Changes to a minibinder against an AbiV family abortive infection protein

The target is a bacterial AbiV family abortive infection protein.

Target sequence: MEETKILFDKYNGRITIDQIVGGISCCLENAKELFLDAQILRRSQRYPRALSLLLMSMQEAGKIEILRKMASISSGDQKKWKKLWKQFRSHEIKDALGYSHKICTEFSKSAGDIFWEQLIYDKNFSSAKEKARQFALYVDYIASDNEWWSPSAVSQKIQQLKWQNRSHHKALQ

Starting binder sequence: MSFFDFDDDEDKKKFSKFIKKFIKYSKGNPEISKAFEEVSKKTGKKAEDFNKKEYLEVVYIVIIE

In silico complex, binder last:
């Protein structure tokens, strides 16, 4: 008899330094893979999907700093462990350290377009990075505007930013 | 940035232990090991003497290379 059930639980306790380093390595790999996938989608002009994967890469990179902070916690400080695990599981993009910003900046450079950084850090679009990720993935009804939101609107915003930032429209590609 | 600063000497010691373990781990991962070499060359610091700033540069290089 073989048990193959995978259970995700909400562990809130201490982990060892070996487990921290292993977790950092997993987050590094995943952040890199998401970054590369976002570049592929961007080159194919699938902008809502590229945006969502870029934001996920930034989120995974933010987890790396949380794991590093765990290496500095006293083993007996269960309150700090619980707080850091709550932050680790948060869907908010962990932008405080410039990790996420630098990833976005490099993505913009490799694209030859600064609008990715402008879009992600636009106060009206991405003031709460979790909402930006949801808007890049899901249709929803926005009651305050009495309108539907569709991720396809991301493409329209990107084309608007490209036009504003370039003397020549990329449609000639 | 406040996240780059150590809170006290105990935090600094724990970071030093962490970075040494991460360096050891990196010997089994060419991308991480290469990133440590690049930052070491750029800064003139040995990897075990890296602070938070150098460590973060290693992280970025691995991700966006």
């Amino acid at each position: 008899m073989e048990e193959t059930k995978i259970l995700f639980d909400k562990y809130n306790g201490r982990i060892t330094i070996d487990q921290i380093v292993g977790g950092i390595s997993c987050c590094l790999e995943n952040a890199k893979e998401l970054f590369l996938d976002a570049q592929i989608l961007r080159r194919s002009q699938r902008y809502p999907r590229a945006l969502s994967l870029l934001l996920m890469s930034m989120q995974e990179a933010g987890k790396i700093e949380i794991l590093r902070k765990m290496a500095s916690i006293s083993s007996g400080d269960q309150k700090k462990w619980k707080k850091l695990w709550k932050q680790f599981r948060s869907h908010e993009i962990k932008d405080a350290l410039g990790y996420s910003h630098k990833i976005c900046t490099e993505f913009s450079k490799s694209a030859g377009d600064i609008f990715w950084e402008q879009l992600i850090y636009d106060k009206n679009f991405s003031s709460a990075k979790e909402k930006a990720r949801q808007f890049a993935l899901y249709v929803d009804y926005i009651a305050s505007d009495n309108e539907w939101w569709s991720p396809s609107a991301v493409s329209q915003k990107i084309q608007q930013l490209k036009w504003q930032n370039r003397s020549h429209h990329k449609a000639l590609q | 940035m406040s996240f780059f600063d150590f809170d006290d000497d105990e935090d600094k010691k724990k970071f030093s232990k962490f970075i040494k373990k991460f360096i050891k781990y990196s010997k089994g991962n060419p991308e991480i090991s290469k990133a440590f070499e690049e930052v070491s060359k750029k800064t003139g610091k040995k990897a075990e003497d890296f602070n938070k700033k150098e460590y973060l540069e290693v992280v970025y290089i691995v991700i966006i290379e």

All structures and outcomes here are computed rather than measured, and real binding may differ.

1. Problem: For the binder's Y60F variant, indicate the direction of any predicted change in binding. Solution: Sharply downward. In helix 3, Y60 rests against target Y99 and K102, whereas the F60 variant cannot be placed reliably on the target. Only a hydroxyl is removed, and the old contacts do not explain so large a loss. The starting sequence remains the working design.

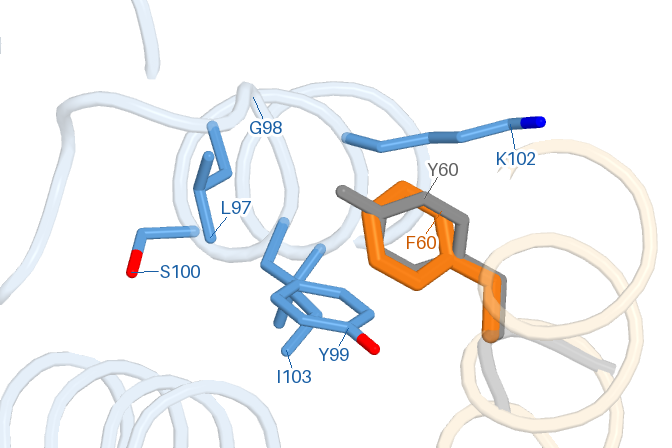
Y60F overlaid on the earlier pose, with the old side chain gray, the new one orange and target residues, including Y99 and K102, blue. The close-ups each come from a single predicted structure, whose polar contacts are dashed; only those that persist from model to model count as bonds in the text.

2. Problem: Is predicted complex formation favoured or disfavoured by F15L? Solution: Disfavoured, so F15 stays. Its ring, in helix 1, lies against target R68. Leucine finds no lasting contact, and binder F18 also loses target A71. A flat aromatic face probably suits the arginine better than a shorter, branched side chain does.

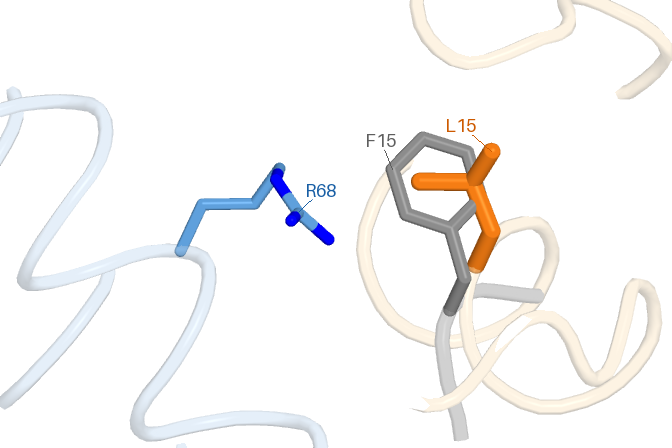
F15L beside target R68.

3. Problem: Is modelled binding lower or higher after Y60K? Solution: Neither; it is essentially the same, and the change is not kept. Lysine gives up the tyrosine's packing against target Y99 and only grazes K102, which loses its salt bridge to binder E57. An aromatic ring at position 60 therefore appears dispensable.

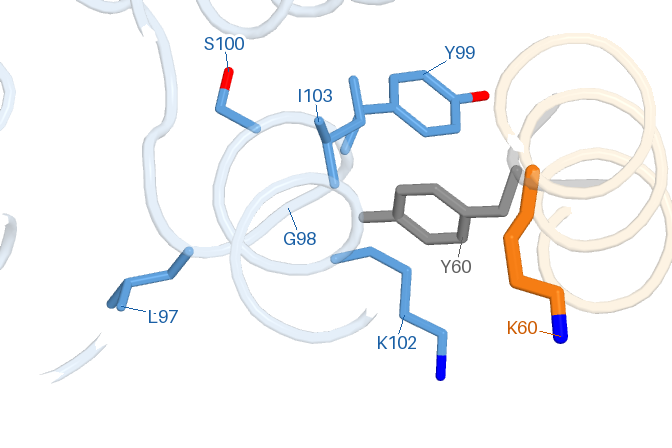
Y60K near target Y99, K102 and I103.

4. Problem: Say what the binder change I64T is expected to do to the interaction. Solution: It tightens the interaction, and T64 joins the working design. At the end of helix 3, threonine keeps the isoleucine's contacts with target F35 and E106 and adds I103, although binder E31 loses its salt bridge to target K32. A smaller, partly polar side chain may better suit a spot that mixes nonpolar groups with a carboxylate.

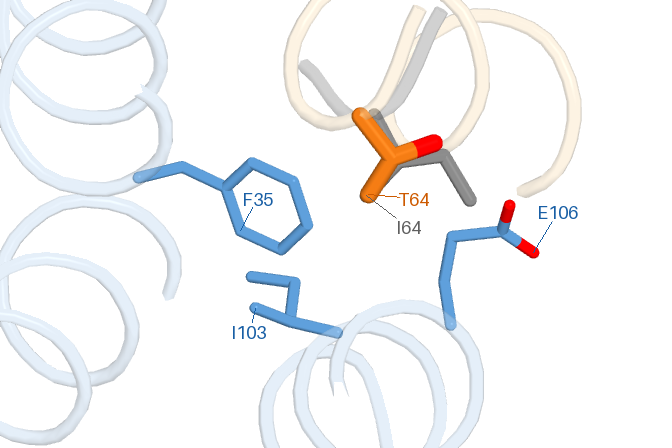
I64T with target F35, I103 and E106.

5. Problem: How is the variant with F3P, F4G and D11E predicted to fare against the working design? Solution: About equally, so it is set aside. In the binder's opening loop, proline loses the contacts of F3 with target A96 and L97, while position 4 has no persistent partner before or after. In helix 1, D11 only brushes target S72, and E11 settles on nothing. The two loop rings seem to contribute little.

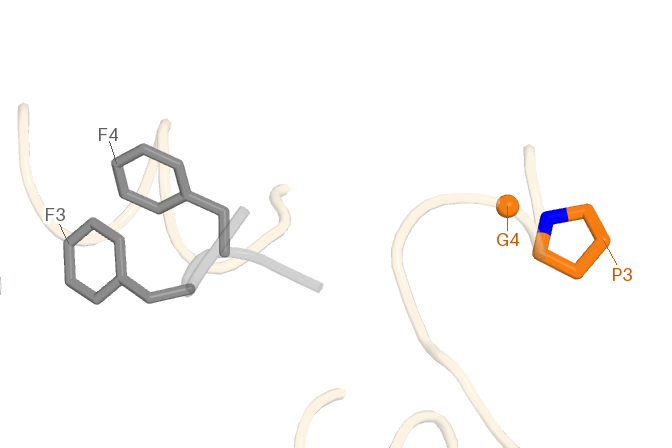
F3P and F4G, with the old binder overlaid on the new pose and no target residue near enough to draw.

6. Problem: Could D11E, F18L and Y55F together cost the binder some of its grip? Solution: No, the predicted grip tightens, and all three are carried forward. The longer E11 trades a glancing contact with target S72 for a salt bridge to R68. In helix 1, L18 keeps target I24, R68 and A71 and exchanges V21 for I17. In helix 3, the ring at 55 moves from target R68 to I64. Binder F22 and K52 gain packing against target S25 and R68 respectively, and binder E31 again pairs with target K32. Better matching of both charged and nonpolar groups may explain the gain, but no single change can be credited.

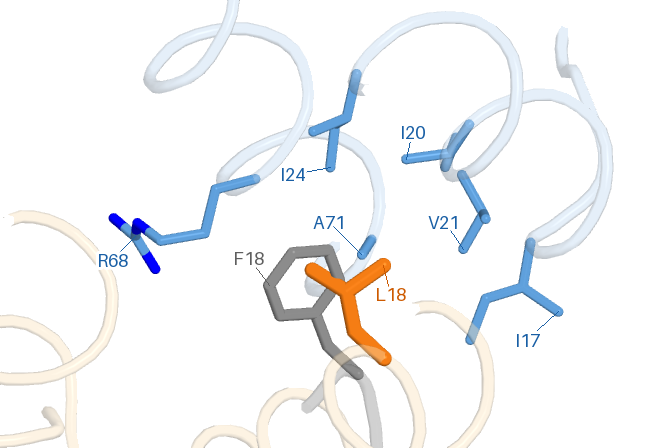
F18L among target I17, V21, I24, R68 and A71.

7. Problem: For the I63R variant, which way does computed binding move? Solution: Steeply downward, so I63 stays. This helix 3 isoleucine nestles against target L28, A31 and F35. Arginine keeps A31, reaches target A61 and I103 and hydrogen-bonds to S57, but leaves L28 and F35. The new bond probably cannot repay the cost of burying a charge among nonpolar residues.

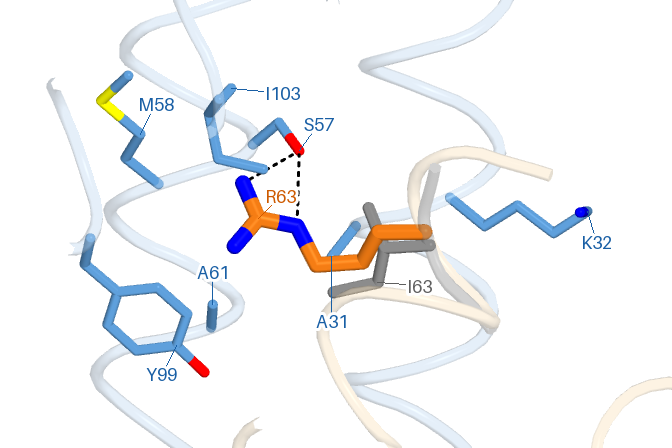
I63R with target A31, S57, A61 and I103.

8. Problem: Does L18K favour or disfavour complex formation in the prediction? Solution: It strongly disfavours it, and L18 is retained. Leucine sits among target I17, I24, R68 and A71; with lysine, no dependable binding arrangement emerges. A positive charge is likely unwelcome on a mostly hydrophobic patch bordered by arginine.

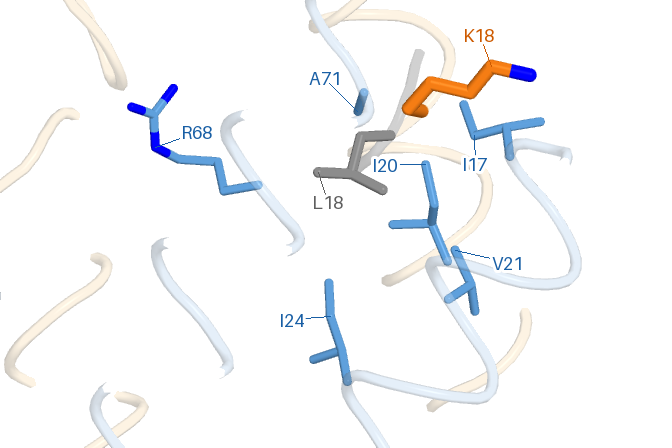
L18K overlaid on the earlier pose, near target I17, I24, R68 and A71.

9. Problem: Is expected binding lower or higher after F15M, K17I and F55Y? Solution: Lower, and none is kept. Methionine at 15 still meets target R68, but isoleucine at 17, in helix 1, scarcely reaches target I17, against which the lysine rested. The ring at 55 returns from target I64 to R68. Binder F22 loses target S25, and binder E31 loses its salt bridge to target K32. This fits a preference for phenylalanine at 55, though the other changes may share the blame.

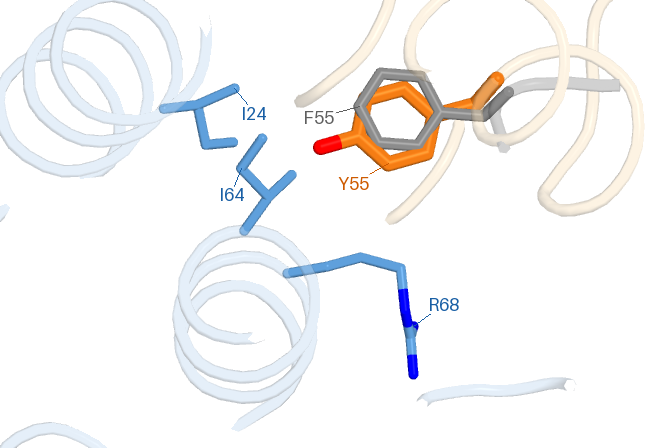
F55Y with target I24, I64 and R68.

10. Problem: Say what Y60G does to the modelled interaction. Solution: It tightens it, and G60 enters the working design. Before the change, Y60 lies against target Y99, K102 and E106 and hydrogen-bonds to E106. Glycine merely skims K102, and packing is also lost between binder E31 and target K32 and between binder F55 and target I64. These losses do not explain the gain. Removing bulk might let helix 3 settle more comfortably, but that is conjecture.

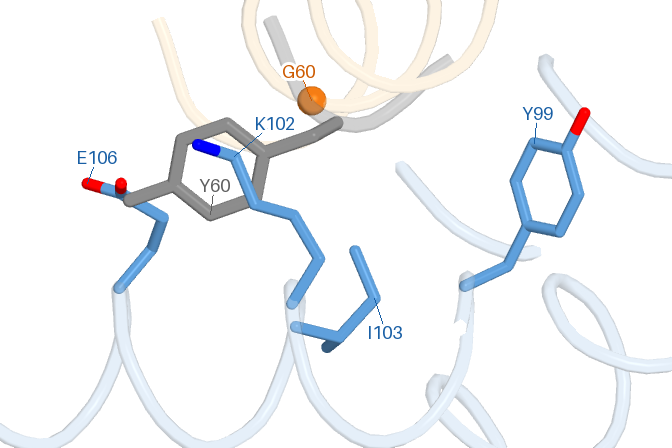
Y60G with target Y99, K102, I103 and E106.

11. Problem: How does the binder's E65D variant fare in the prediction? Solution: About as well as the working design, which is left unchanged. Either acid, at the binder's final loop position, makes only marginal contact with target K32. Shortening the side chain while keeping its charge seems to matter little at this edge.

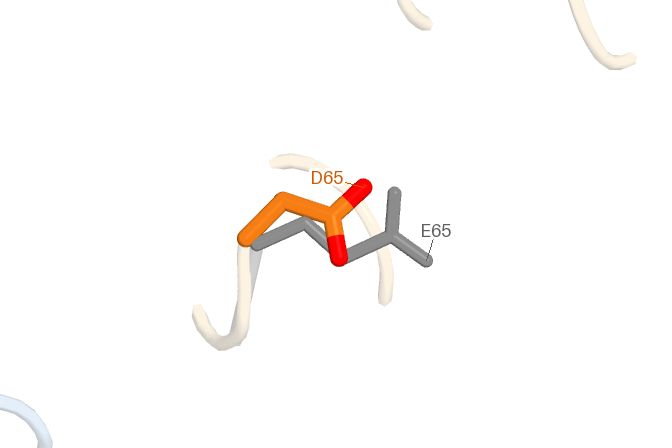
E65D, with no target residue close enough to draw.

12. Problem: Could K17H, K52R and V62I loosen the binder's grip? Solution: No, the computed grip stays as before, and none is adopted. Histidine at 17 largely withdraws from target I17. In helix 3, R52 adds target L97 but, like the lysine, presses against the similarly charged target R68. Binder F4 also gains L97. Further along helix 3, I62 preserves the valine's packing with target L28 and its backbone hydrogen bond to K32. These two helix 3 changes conserve their chemistry, which may be why little shifts.

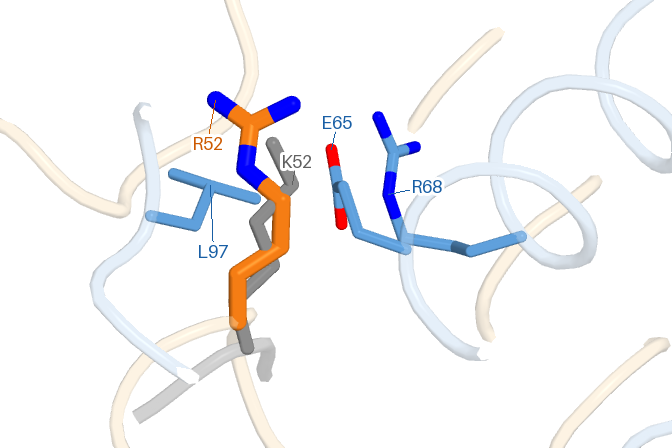
K52R near target E65, R68 and L97.

13. Problem: For the L18R variant, give the direction of any change in predicted binding. Solution: Far downward, so L18 stays. The leucine's fit against target I17, I24, R68 and A71 gives way to a complex with no trustworthy geometry. Arginine thus repeats the lysine result, strengthening the inference that this patch rejects long, positive side chains.

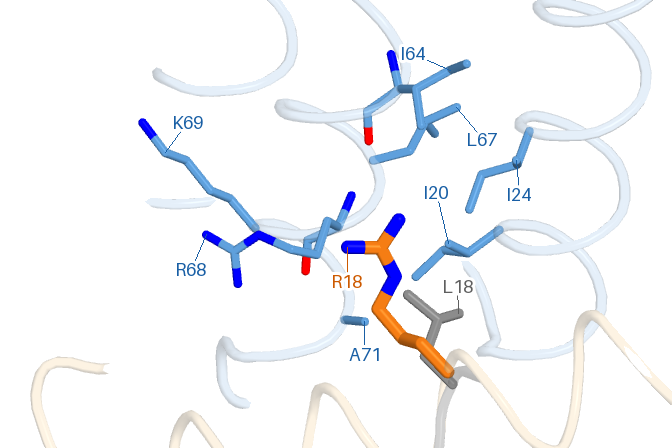
L18R overlaid on the earlier pose, near target I24, R68 and A71.

14. Problem: Is modelled complex formation favoured or disfavoured by the binder changes E11I, K21L and E65W? Solution: Heavily disfavoured, and all are discarded. In the working design, E11 pairs with target R68, while K21, also in helix 1, pairs with target D18 and leans on I17. Binder E65 hardly reaches target K32. The variant's placement is too uncertain to assign contacts, but nonpolar replacements cannot form either salt bridge. That is a plausible cause, although the bulky tryptophan cannot be ruled out.

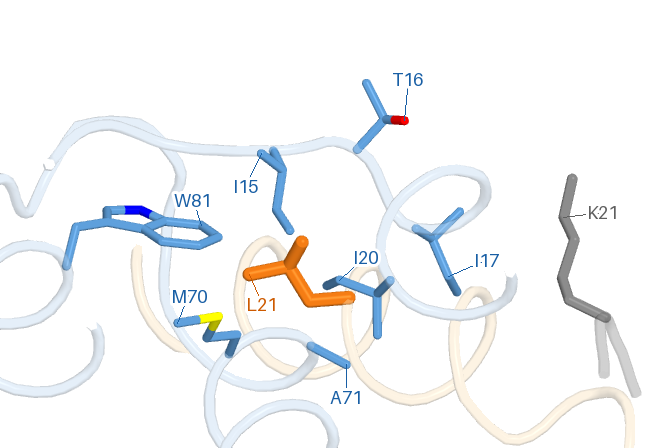
K21L overlaid on the earlier pose, near target I17, I20 and A71.

15. Problem: Is computed binding lower or higher after K14I, L18V and Y25N? Solution: Neither, and the working design stands. All three lie in helix 1. Position 14 loses its packing and hydrogen bond with target S72 and meets A71 instead. V18 only skirts the hydrophobic patch, and N25 keeps target V21 but loses G22 and S25. Target L28 gains binder I32 and loses binder V59. The contacts do not clearly explain why thinner packing is tolerated, though valine at least keeps position 18 nonpolar.

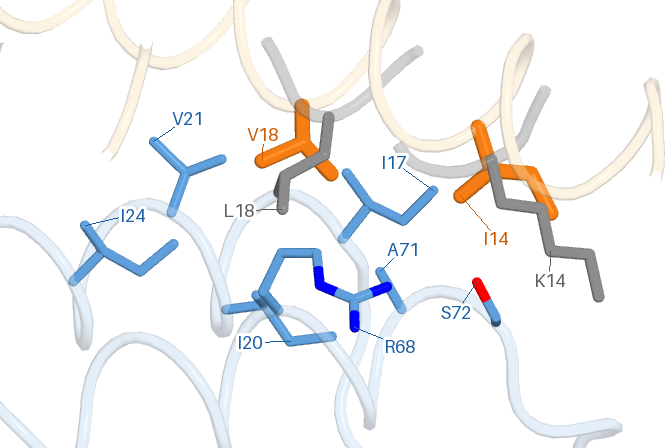
L18V and K14I with target I17, V21, I24, A71 and S72.

16. Problem: Say what K14R is predicted to do to the interaction. Solution: Nothing notable; the interaction holds, and K14 stays. Lysine rests on target S72 and hydrogen-bonds to its backbone. Arginine does the same, adding a bond to the backbone of target I73 and contact with S74. These extra polar contacts may do little more than replace interactions with water.

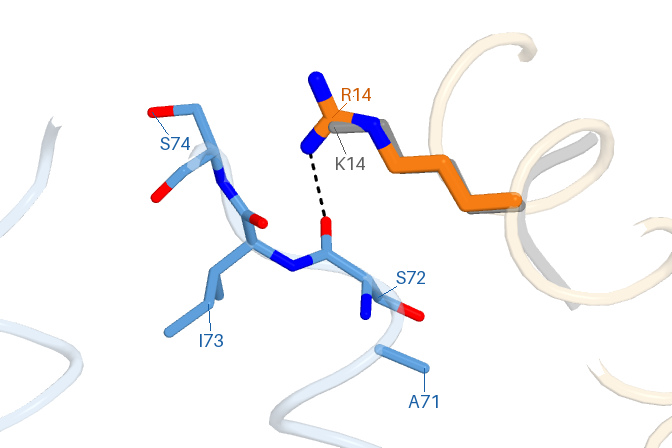
K14R beside target S72, I73 and S74.

17. Problem: How is the variant with F6Y, E57Q and V59W expected to fare? Solution: Worse, so it is not kept. Loop position 6 has no stable contact either way. In helix 3, Q57 gives up the salt bridge to target K102 and just grazes E106, while W59 retains the valine's target partners L28, I64 and Y99. Nearby, binder L56 takes over target I103 from binder I63, binder I63 and T64 gain target F107, and T64 loses target E106. Binder E11 also loses its bridge to target R68. Lost charge pairs or crowding by tryptophan could be responsible, but the changes cannot be separated.

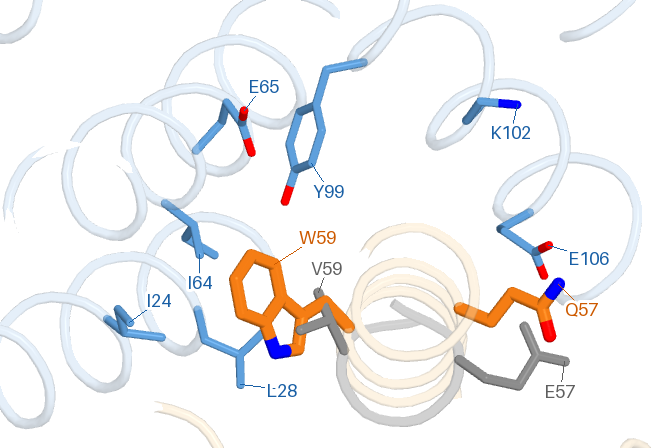
V59W and E57Q with target L28, I64, Y99, K102 and E106.

The best design overall is variant 10, which carries D11E, F18L, Y55F, Y60G and I64T. It is predicted to bind far better than the starting sequence, with a confidently modelled interface.

Final binder sequence: MSFFDFDDDEEKKKFSKLIKKFIKYSKGNPEISKAFEEVSKKTGKKAEDFNKKEFLEVVGIVITE

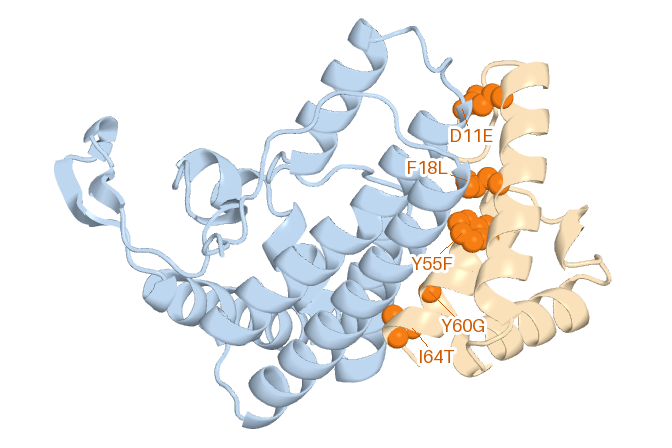
The whole final complex, with the target pale blue, the binder pale orange and side chains that differ from the start as orange spheres.

The predictions favour a binder that lays nonpolar faces of helices 1 and 3 against the target's helices. In helix 1, L18, F22 and Y25 cover the surface around target I17, V21 and I24, and an aromatic ring at 15 meets target R68. In helix 3, L56, V59, V62 and I63 cover the region around target L28, F35, Y99 and I103. Threonine is favoured over isoleucine at binder position 64, and glycine over tyrosine at 60. Binder E11, L18 and F55 are favoured as a set.

Around this core, the preferred design pairs opposite charges: binder E11, K21, E31 and E57 meet target R68, D18, K32 and K102 respectively. The opening loop and position 14 tolerate the substitutions tried, as do 52, 62 and 65 when their chemistry is conserved. The predictions argue most strongly against positive charge at 18 or 63 and, for unclear reasons, phenylalanine at 60. They also disfavour leucine at 15, and combinations that replace salt-bridging residues at 11, 21 or 57 while introducing a tryptophan.